Q: What are the two sequences?

A: The target, a MoaD/ThiS family protein from TACK group archaea: MEGGGLRVKVVLASIYREAAGVKELDLNLPEGATLRDLLLKLAELYGGPFTRLMAEDGSISRDALLFVNGMSLRDASSKLKEGDFVFIASENVEAEASFIKNK

The starting nanobody: QVQLQESGGGLVQAGGSLRLSCTASGRTSRITGMGWFRQAPGKEREFVATVEWSGGSTDYADSVKGRFTISRDNAKNTVYLQMNSLKPEDTAVYYCAAAISFRGVPVRLYYYWGQGTQVTVSS

Computed backbone of the complex, before any changes:
Amino acid sequence: MEGGGLRVKVVLASIYREAAGVKELDLNLPEGATLRDLLLKLAELYGGPFTRLMAEDGSISRDALLFVNGMSLRDASSKLKEGDFVFIASENVEAEASFIKNK
Amino acid sequence: QVQLQESGGGLVQAGGSLRLSCTASGRTSRITGMGWFRQAPGKEREFVATVEWSGGSTDYADSVKGRFTISRDNAKNTVYLQMNSLKPEDTAVYYCAAAISFRGVPVRLYYYWGQGTQVTVSS
Repeated sequence: MEGGGLRVKVVLASIYREAAGVKELDLNLPEGATLRDLLLKLAELYGGPFTRLMAEDGSISRDALLFVNGMSLRDASSKLKEGDFVFIASENVEAEASFIKNK
Repeated sequence: QVQLQESGGGLVQAGGSLRLSCTASGRTSRITGMGWFRQAPGKEREFVATVEWSGGSTDYADSVKGRFTISRDNAKNTVYLQMNSLKPEDTAVYYCAAAISFRGVPVRLYYYWGQGTQVTVSS
């Protein structure tokens, strides 16, 4: 693998962790791969809620939280880079907010 | 549910200073820290500085260490970015971001974002 390919670490929570049966995985993707390519790969591997993460028009579900390197990201055409950390969870911020107090 | 409002951007000559501020309002109890990112035309958004609510720990991008200082006012859910010795390379839209935490996730997750404030440094 001379000058192509990239590796990303995917960390899953909520319904995505349950559906995949793993907390995290490493994926090899073609050089130039985008967030769309990653999400399609996950849907292919695991099905279930991953198939609803992204609509046919490329928009990302409002119920999904996606972060690349700690920054929330909703543009499916965004390019990924070698070593990127991708976190995927379902939107359940209300439950956490109701129990978290800022001191 | 959380709104972030930046201010303080503008045009400044190289070597000058600017101070950005950002205030969080709404359901701020889940915020664990706040910080600044920036994006220049044609470039990716990049980290600039952050401060944790717990303990006050700060972190900076290498490109701004020694020139920029982040600080906070916990009583007002406000952070400031003091930018000194500005260079043309600092020209960008600066975004305030607020982090939340999830159990079992060891990294800071910047979920809430401001609309950005333009900083332009002329030579």

Numbering runs sequentially along each chain, without an antibody scheme. All structures and outcomes here are model predictions, untested by experiment.

Q: Where does the nanobody sit?

A: Its CDR3 covers the target's strand residues L65, F67 and F87, and binder Y110 hydrogen-bonds through its backbone to the target's G70 and S72. In the framework, F37, R45 and W113 surround target M71, and E44 forms a salt bridge with target K81.

Q: What does S101P do? This CDR3 serine has no steady contact.

A: It is predicted to be advantageous and becomes the parent. The proline makes no steady contact either, but binder P106 now meets target F85. Proline may help by restricting the loop's shape.

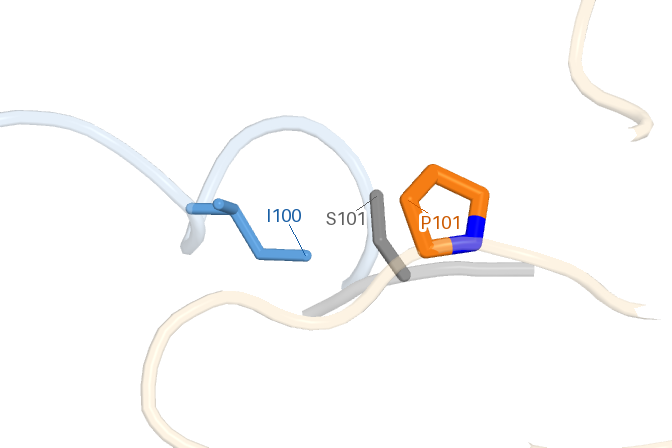
S101P near target I100, with the old side chain gray, the new one orange and target residues blue. The close-ups each come from a single predicted structure, whose polar contacts are dashed; the discussion ignores those that don't recur across predictions.

Q: What about R30L+V105F+Y110F+Y111R? R30 in CDR1 grazes target V93. In CDR3, V105 rests on target F87, Y110 makes its backbone bonds, and Y111 lies against target L65 and F67, hydrogen-bonding to S72 and E91.

A: The calculation disfavors this design and finds no reliable pose. With so much altered together, no single change can be blamed.

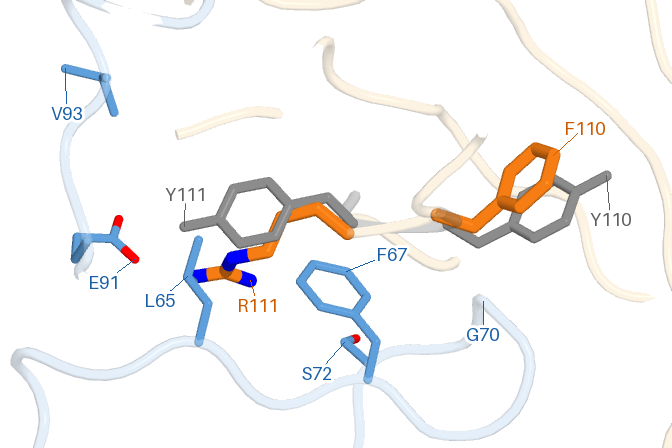
Y111R and Y110F with target L65, F67, G70, S72, E91 and V93.

Q: And R108S, where the CDR3 arginine only brushes target G70?

A: It is predicted to be severely damaging, leaving the binding mode uncertain. So light a contact does not explain the loss.

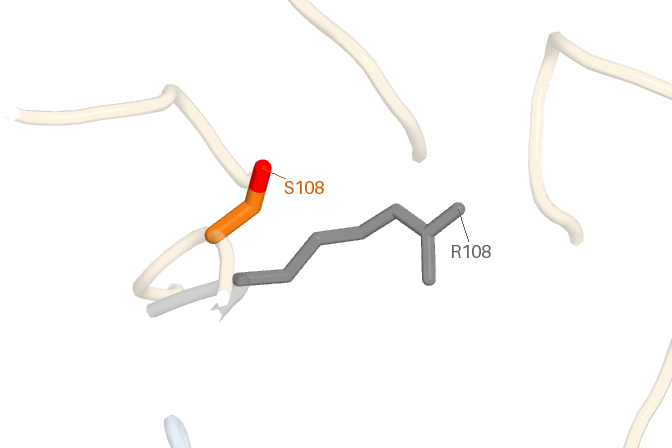
R108S, with no target residue close enough to draw.

Q: How does V107W+Y110R fare? Binder V107 lies on target F85, and Y110 bonds to G70 and S72.

A: It is strongly disfavored, with no dependable placement. Arginine may disturb the backbone pairing at 110, though the changes are not separated.

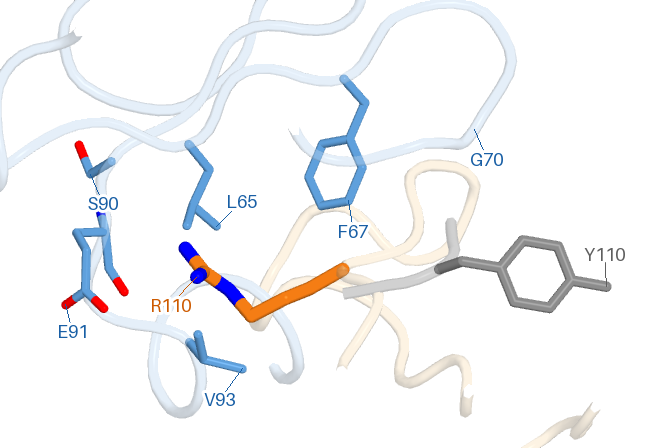
Y110R, laid onto the parent's pose, with target L65, F67, G70, S90, E91 and V93.

Q: What of R103P+V105I+V107W+R108P, all in CDR3? R103 has no steady partner, while V105, V107 and R108 touch target F87, F85 and, lightly, G70.

A: The calculation favors it, and all four carry forward. I105 and W107 keep their aromatic partners, P103 and P108 graze target A97 and G70, and binder P106 leaves F85. Larger hydrophobic side chains on a stiffer loop may suit this surface. Evidently W107 can be accommodated, and arginine is not essential at 108.

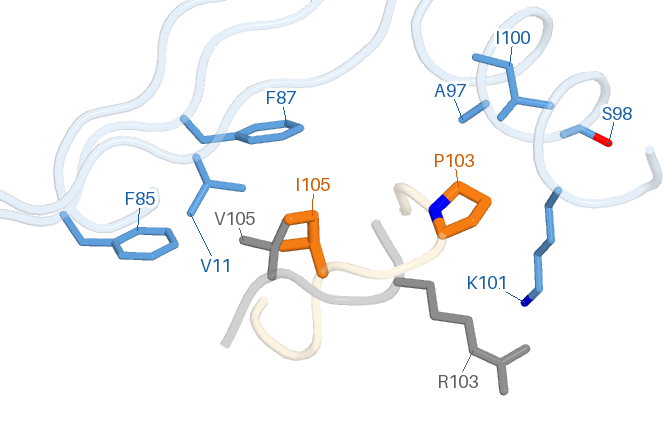
R103P and V105I with target F85, F87, A97, S98, I100 and K101.

Q: What happens with F102Y+L109Q? In CDR3, F102 nestles against target A13, F87, A89 and V93, and L109 against F67 and F87.

A: This is predicted to be very damaging, and no convincing pose emerges. Both changes bring polar groups into a hydrophobic patch, where they probably lack hydrogen-bond partners.

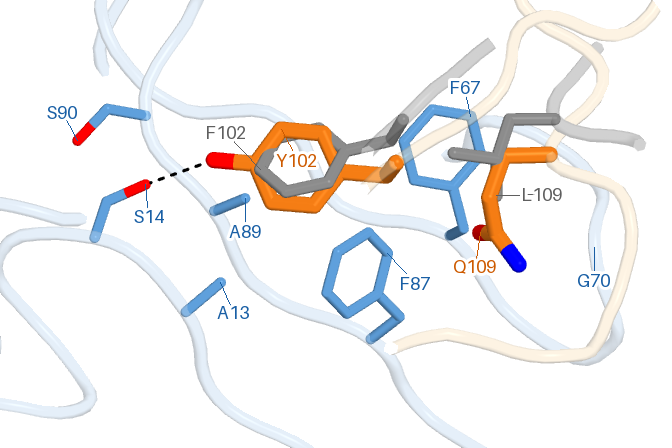
F102Y and L109Q with target A13, F67, F87 and A89.

Q: And T32S+Y111K? T32 in CDR1 has no steady contact; Y111 lies on target L65 and F67 and bonds to S72 and E91.

A: The pair is predicted to be advantageous and becomes the parent. The pose shifts, and S32 still has no lasting partner. K111 keeps the L65, F67 and S72 contacts and forms a salt bridge with E91. Lysine plausibly offers both a nonpolar stem and a complementary charge, although T32S may contribute.

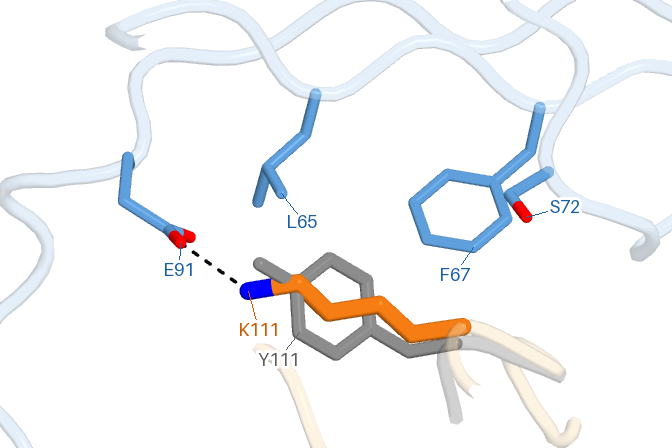
Y111K with target L65, F67, S72 and E91.

Q: What about F102W+P103M? Binder F102 now touches target A13, L65, F87 and A89, while P103 has no steady contact.

A: The calculation disfavors it. W102 keeps those partners and adds V93 and E94, and M103 finds none. The pose moves, and binder E44 loses its packing against target K81. The larger ring may displace the nanobody, or the loop may miss its proline.

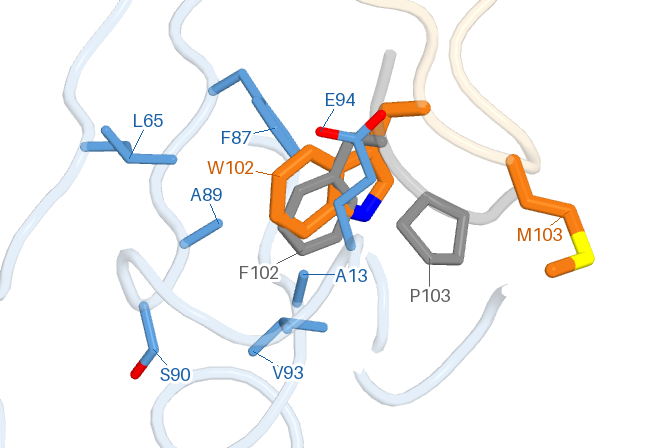
F102W and P103M with target A13, L65, F87, A89, V93 and E94.

Q: How about I105L+Y110M? Binder I105 sits on target F87, and Y110 pairs with the backbone of G70 and S72.

A: It is predicted to be strongly damaging. L105 touches both F85 and F87, but M110 keeps only the G70 bond. In the shifted pose, binder W107 gains target N69 and G70, while F102 loses L65 and A89. Poorer backbone pairing and a less snug F102 may outweigh the gains.

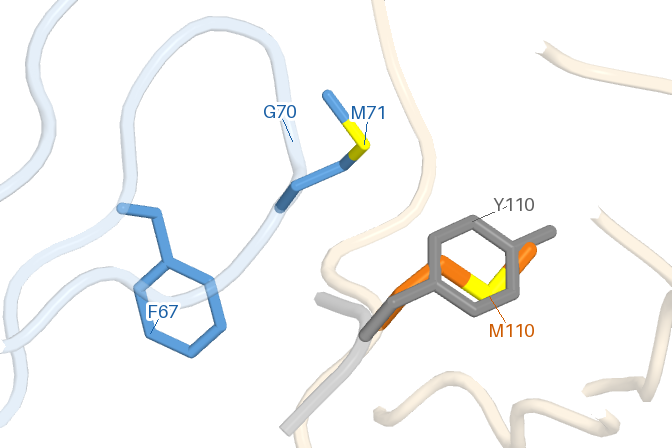
Y110M with target F67, G70 and M71.

Q: And F102V+I105L, starting from F102 in its hydrophobic niche and I105 on target F87?

A: This design is disfavored. V102 scarcely reaches F87, while L105 spans F85 and F87. The pose shifts: binder I100 and K111 meet target E94, K111 bonds to the E91 backbone, and E44 stops packing against K81. Valine is probably too small to replace the ring.

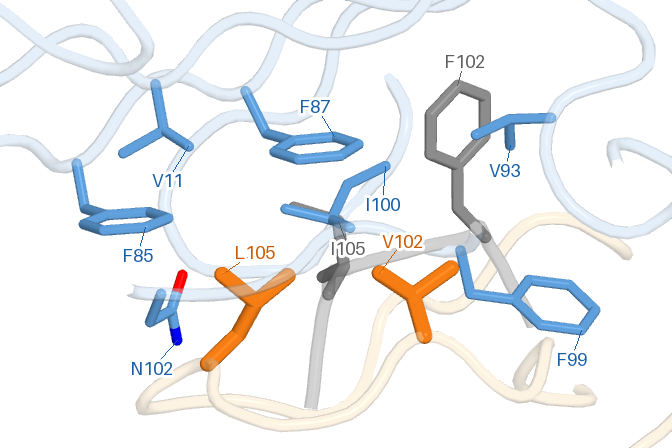
F102V and I105L with target V11, F85, F87 and V93.

Q: What does G55S do, at a CDR2 position with no steady contact?

A: It is predicted to be tolerated, with no clear gain, so the parent stays. Serine makes no lasting contact either.

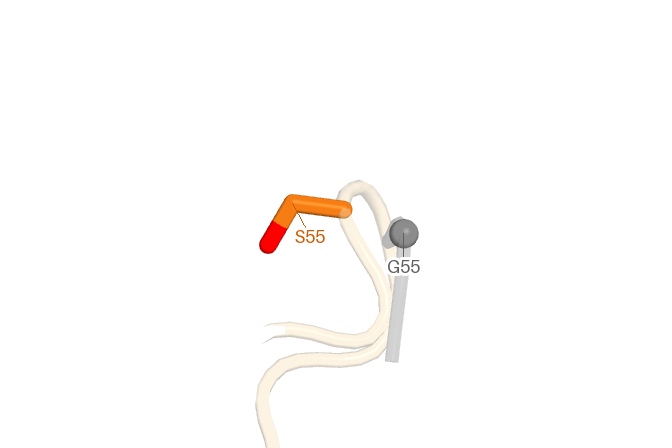
G55S, with no target residue near enough to show.

Q: What about I105V+L109F? Both binder residues touch target F87, and L109 also touches F67.

A: The calculation strongly disfavors it and cannot place the nanobody with confidence. Valine served at 105 in earlier parents, so suspicion falls more on a bulky ring at 109.

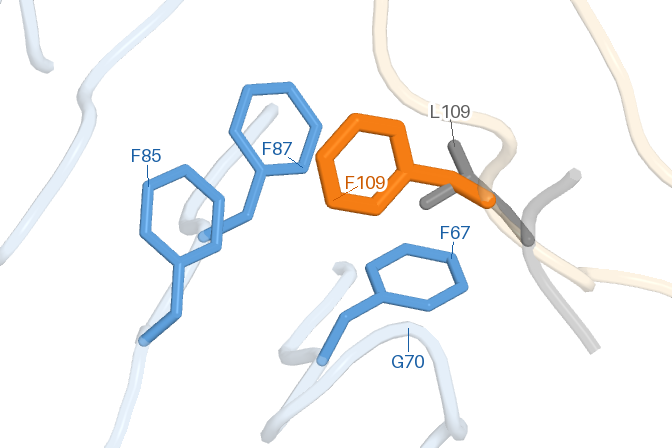
L109F with target F67, G70, F85 and F87.

Q: And P101F, where the proline has no steady contact?

A: It is predicted to be tolerated, about level with the parent, and is not kept. F101 finds no steady partner, though binder R30 gains a salt bridge with target E91. Any need for proline's rigidity here seems limited.

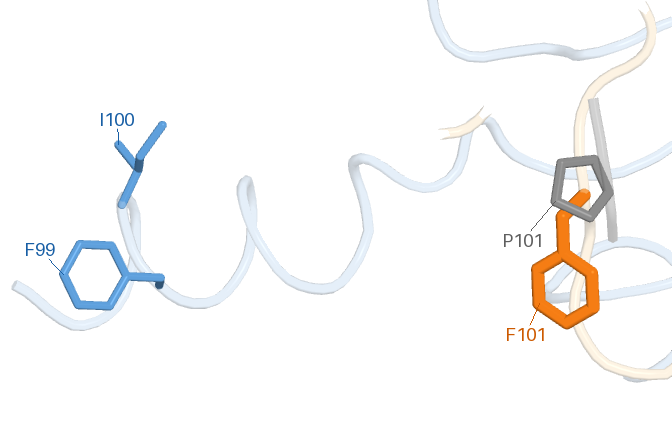
P101F with target F99 and I100.

Q: How does P106T+W107I fare? Binder P106 has no steady contact, and W107 lies on target F85.

A: It too is predicted to be tolerated, leaving the parent in place. T106 has no lasting partner, and I107 still meets F85, suggesting that a smaller hydrophobic side chain suffices.

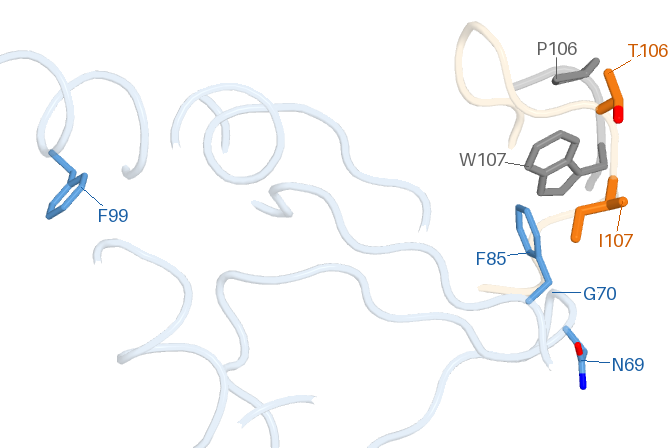
W107I and P106T with target N69, G70, F85 and F99.

Q: What of I31T+P106T, in CDR1 and CDR3? Neither old residue steadily touches the target.

A: The calculation favors it, and both changes are kept. The pose shifts, but neither threonine makes a steady contact, so the contacts leave the gain unexplained.

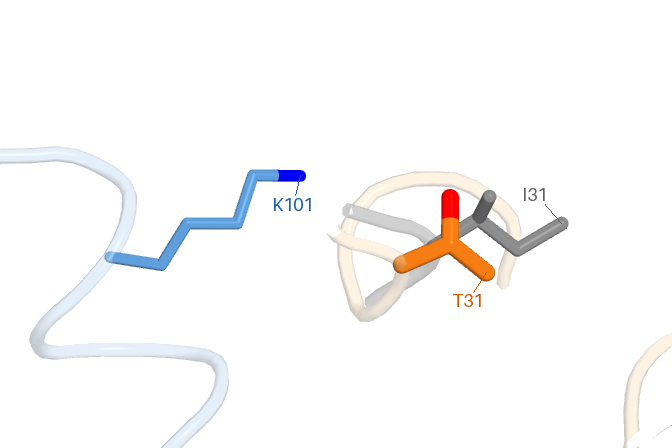
I31T with target K101.

Q: And I100V+L109F? In CDR3, I100 brushes target L65 and F67, and L109 rests on F67 and F87.

A: It is predicted to be severely damaging. V100 loses its contacts, while F109 keeps F67 and F87 and adds F85. The pose shifts, and binder F102 trades target A13 for F67. The ring may again be too bulky, though it never appears as a lone change.

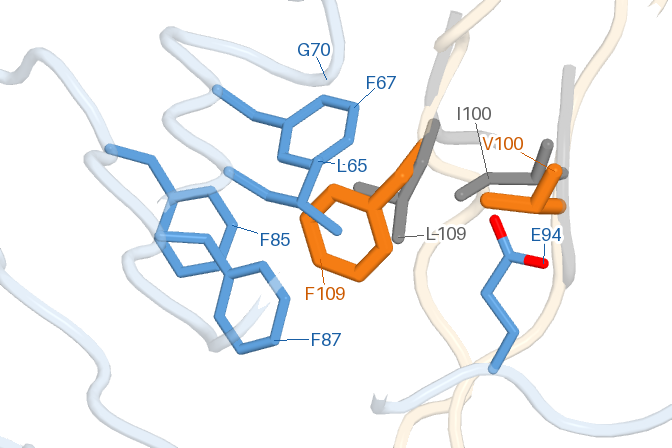
L109F and I100V with target L65, F67, G70, F85, F87 and E94.

Q: Which design is best overall?

A: The one carrying I31T+T32S+S101P+R103P+V105I+P106T+V107W+R108P+Y111K. The calculation favors it strongly over the start and models its interface confidently, with binder P101 now against target S98.

Its sequence: QVQLQESGGGLVQAGGSLRLSCTASGRTSRTSGMGWFRQAPGKEREFVATVEWSGGSTDYADSVKGRFTISRDNAKNTVYLQMNSLKPEDTAVYYCAAAIPFPGITWPLYKYWGQGTQVTVSS

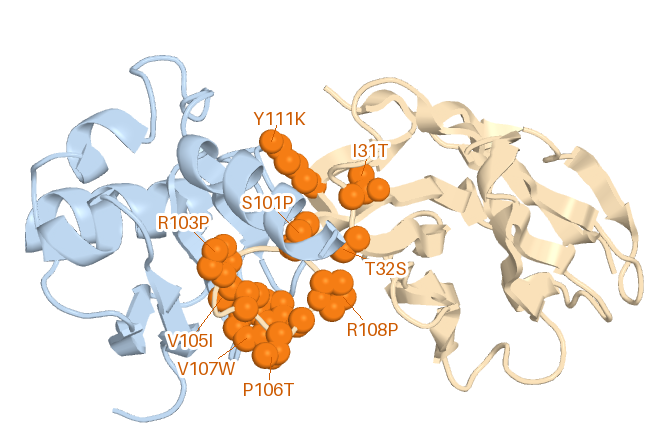
The final complex, with the target pale blue, the binder pale orange and side chains that differ from the start as orange spheres.

Q: What does this target want from a binder?

A: The predictions favor a hydrophobic CDR3 spread over the target's strands: F102 against A13, L65, F87 and A89, I105 on F87, tryptophan or isoleucine at 107 on F85, and L109 on F67 and F87. They also favor Y110 pairing its backbone with G70 and S72, and K111 crossing L65 and F67 to reach E91. In the framework, F37 and W113 hold target M71, and E44 pairs with K81.

Serine at 108 is strongly disfavored, whereas proline fits there in combination. Designs that replace F102, L109 or Y110, or put leucine at 105, all fare worse, although always with accompanying changes. The predictions therefore argue against adding polarity to the hydrophobic patch or resizing the side chains at 102 and 109, even when a larger one touches more of the target.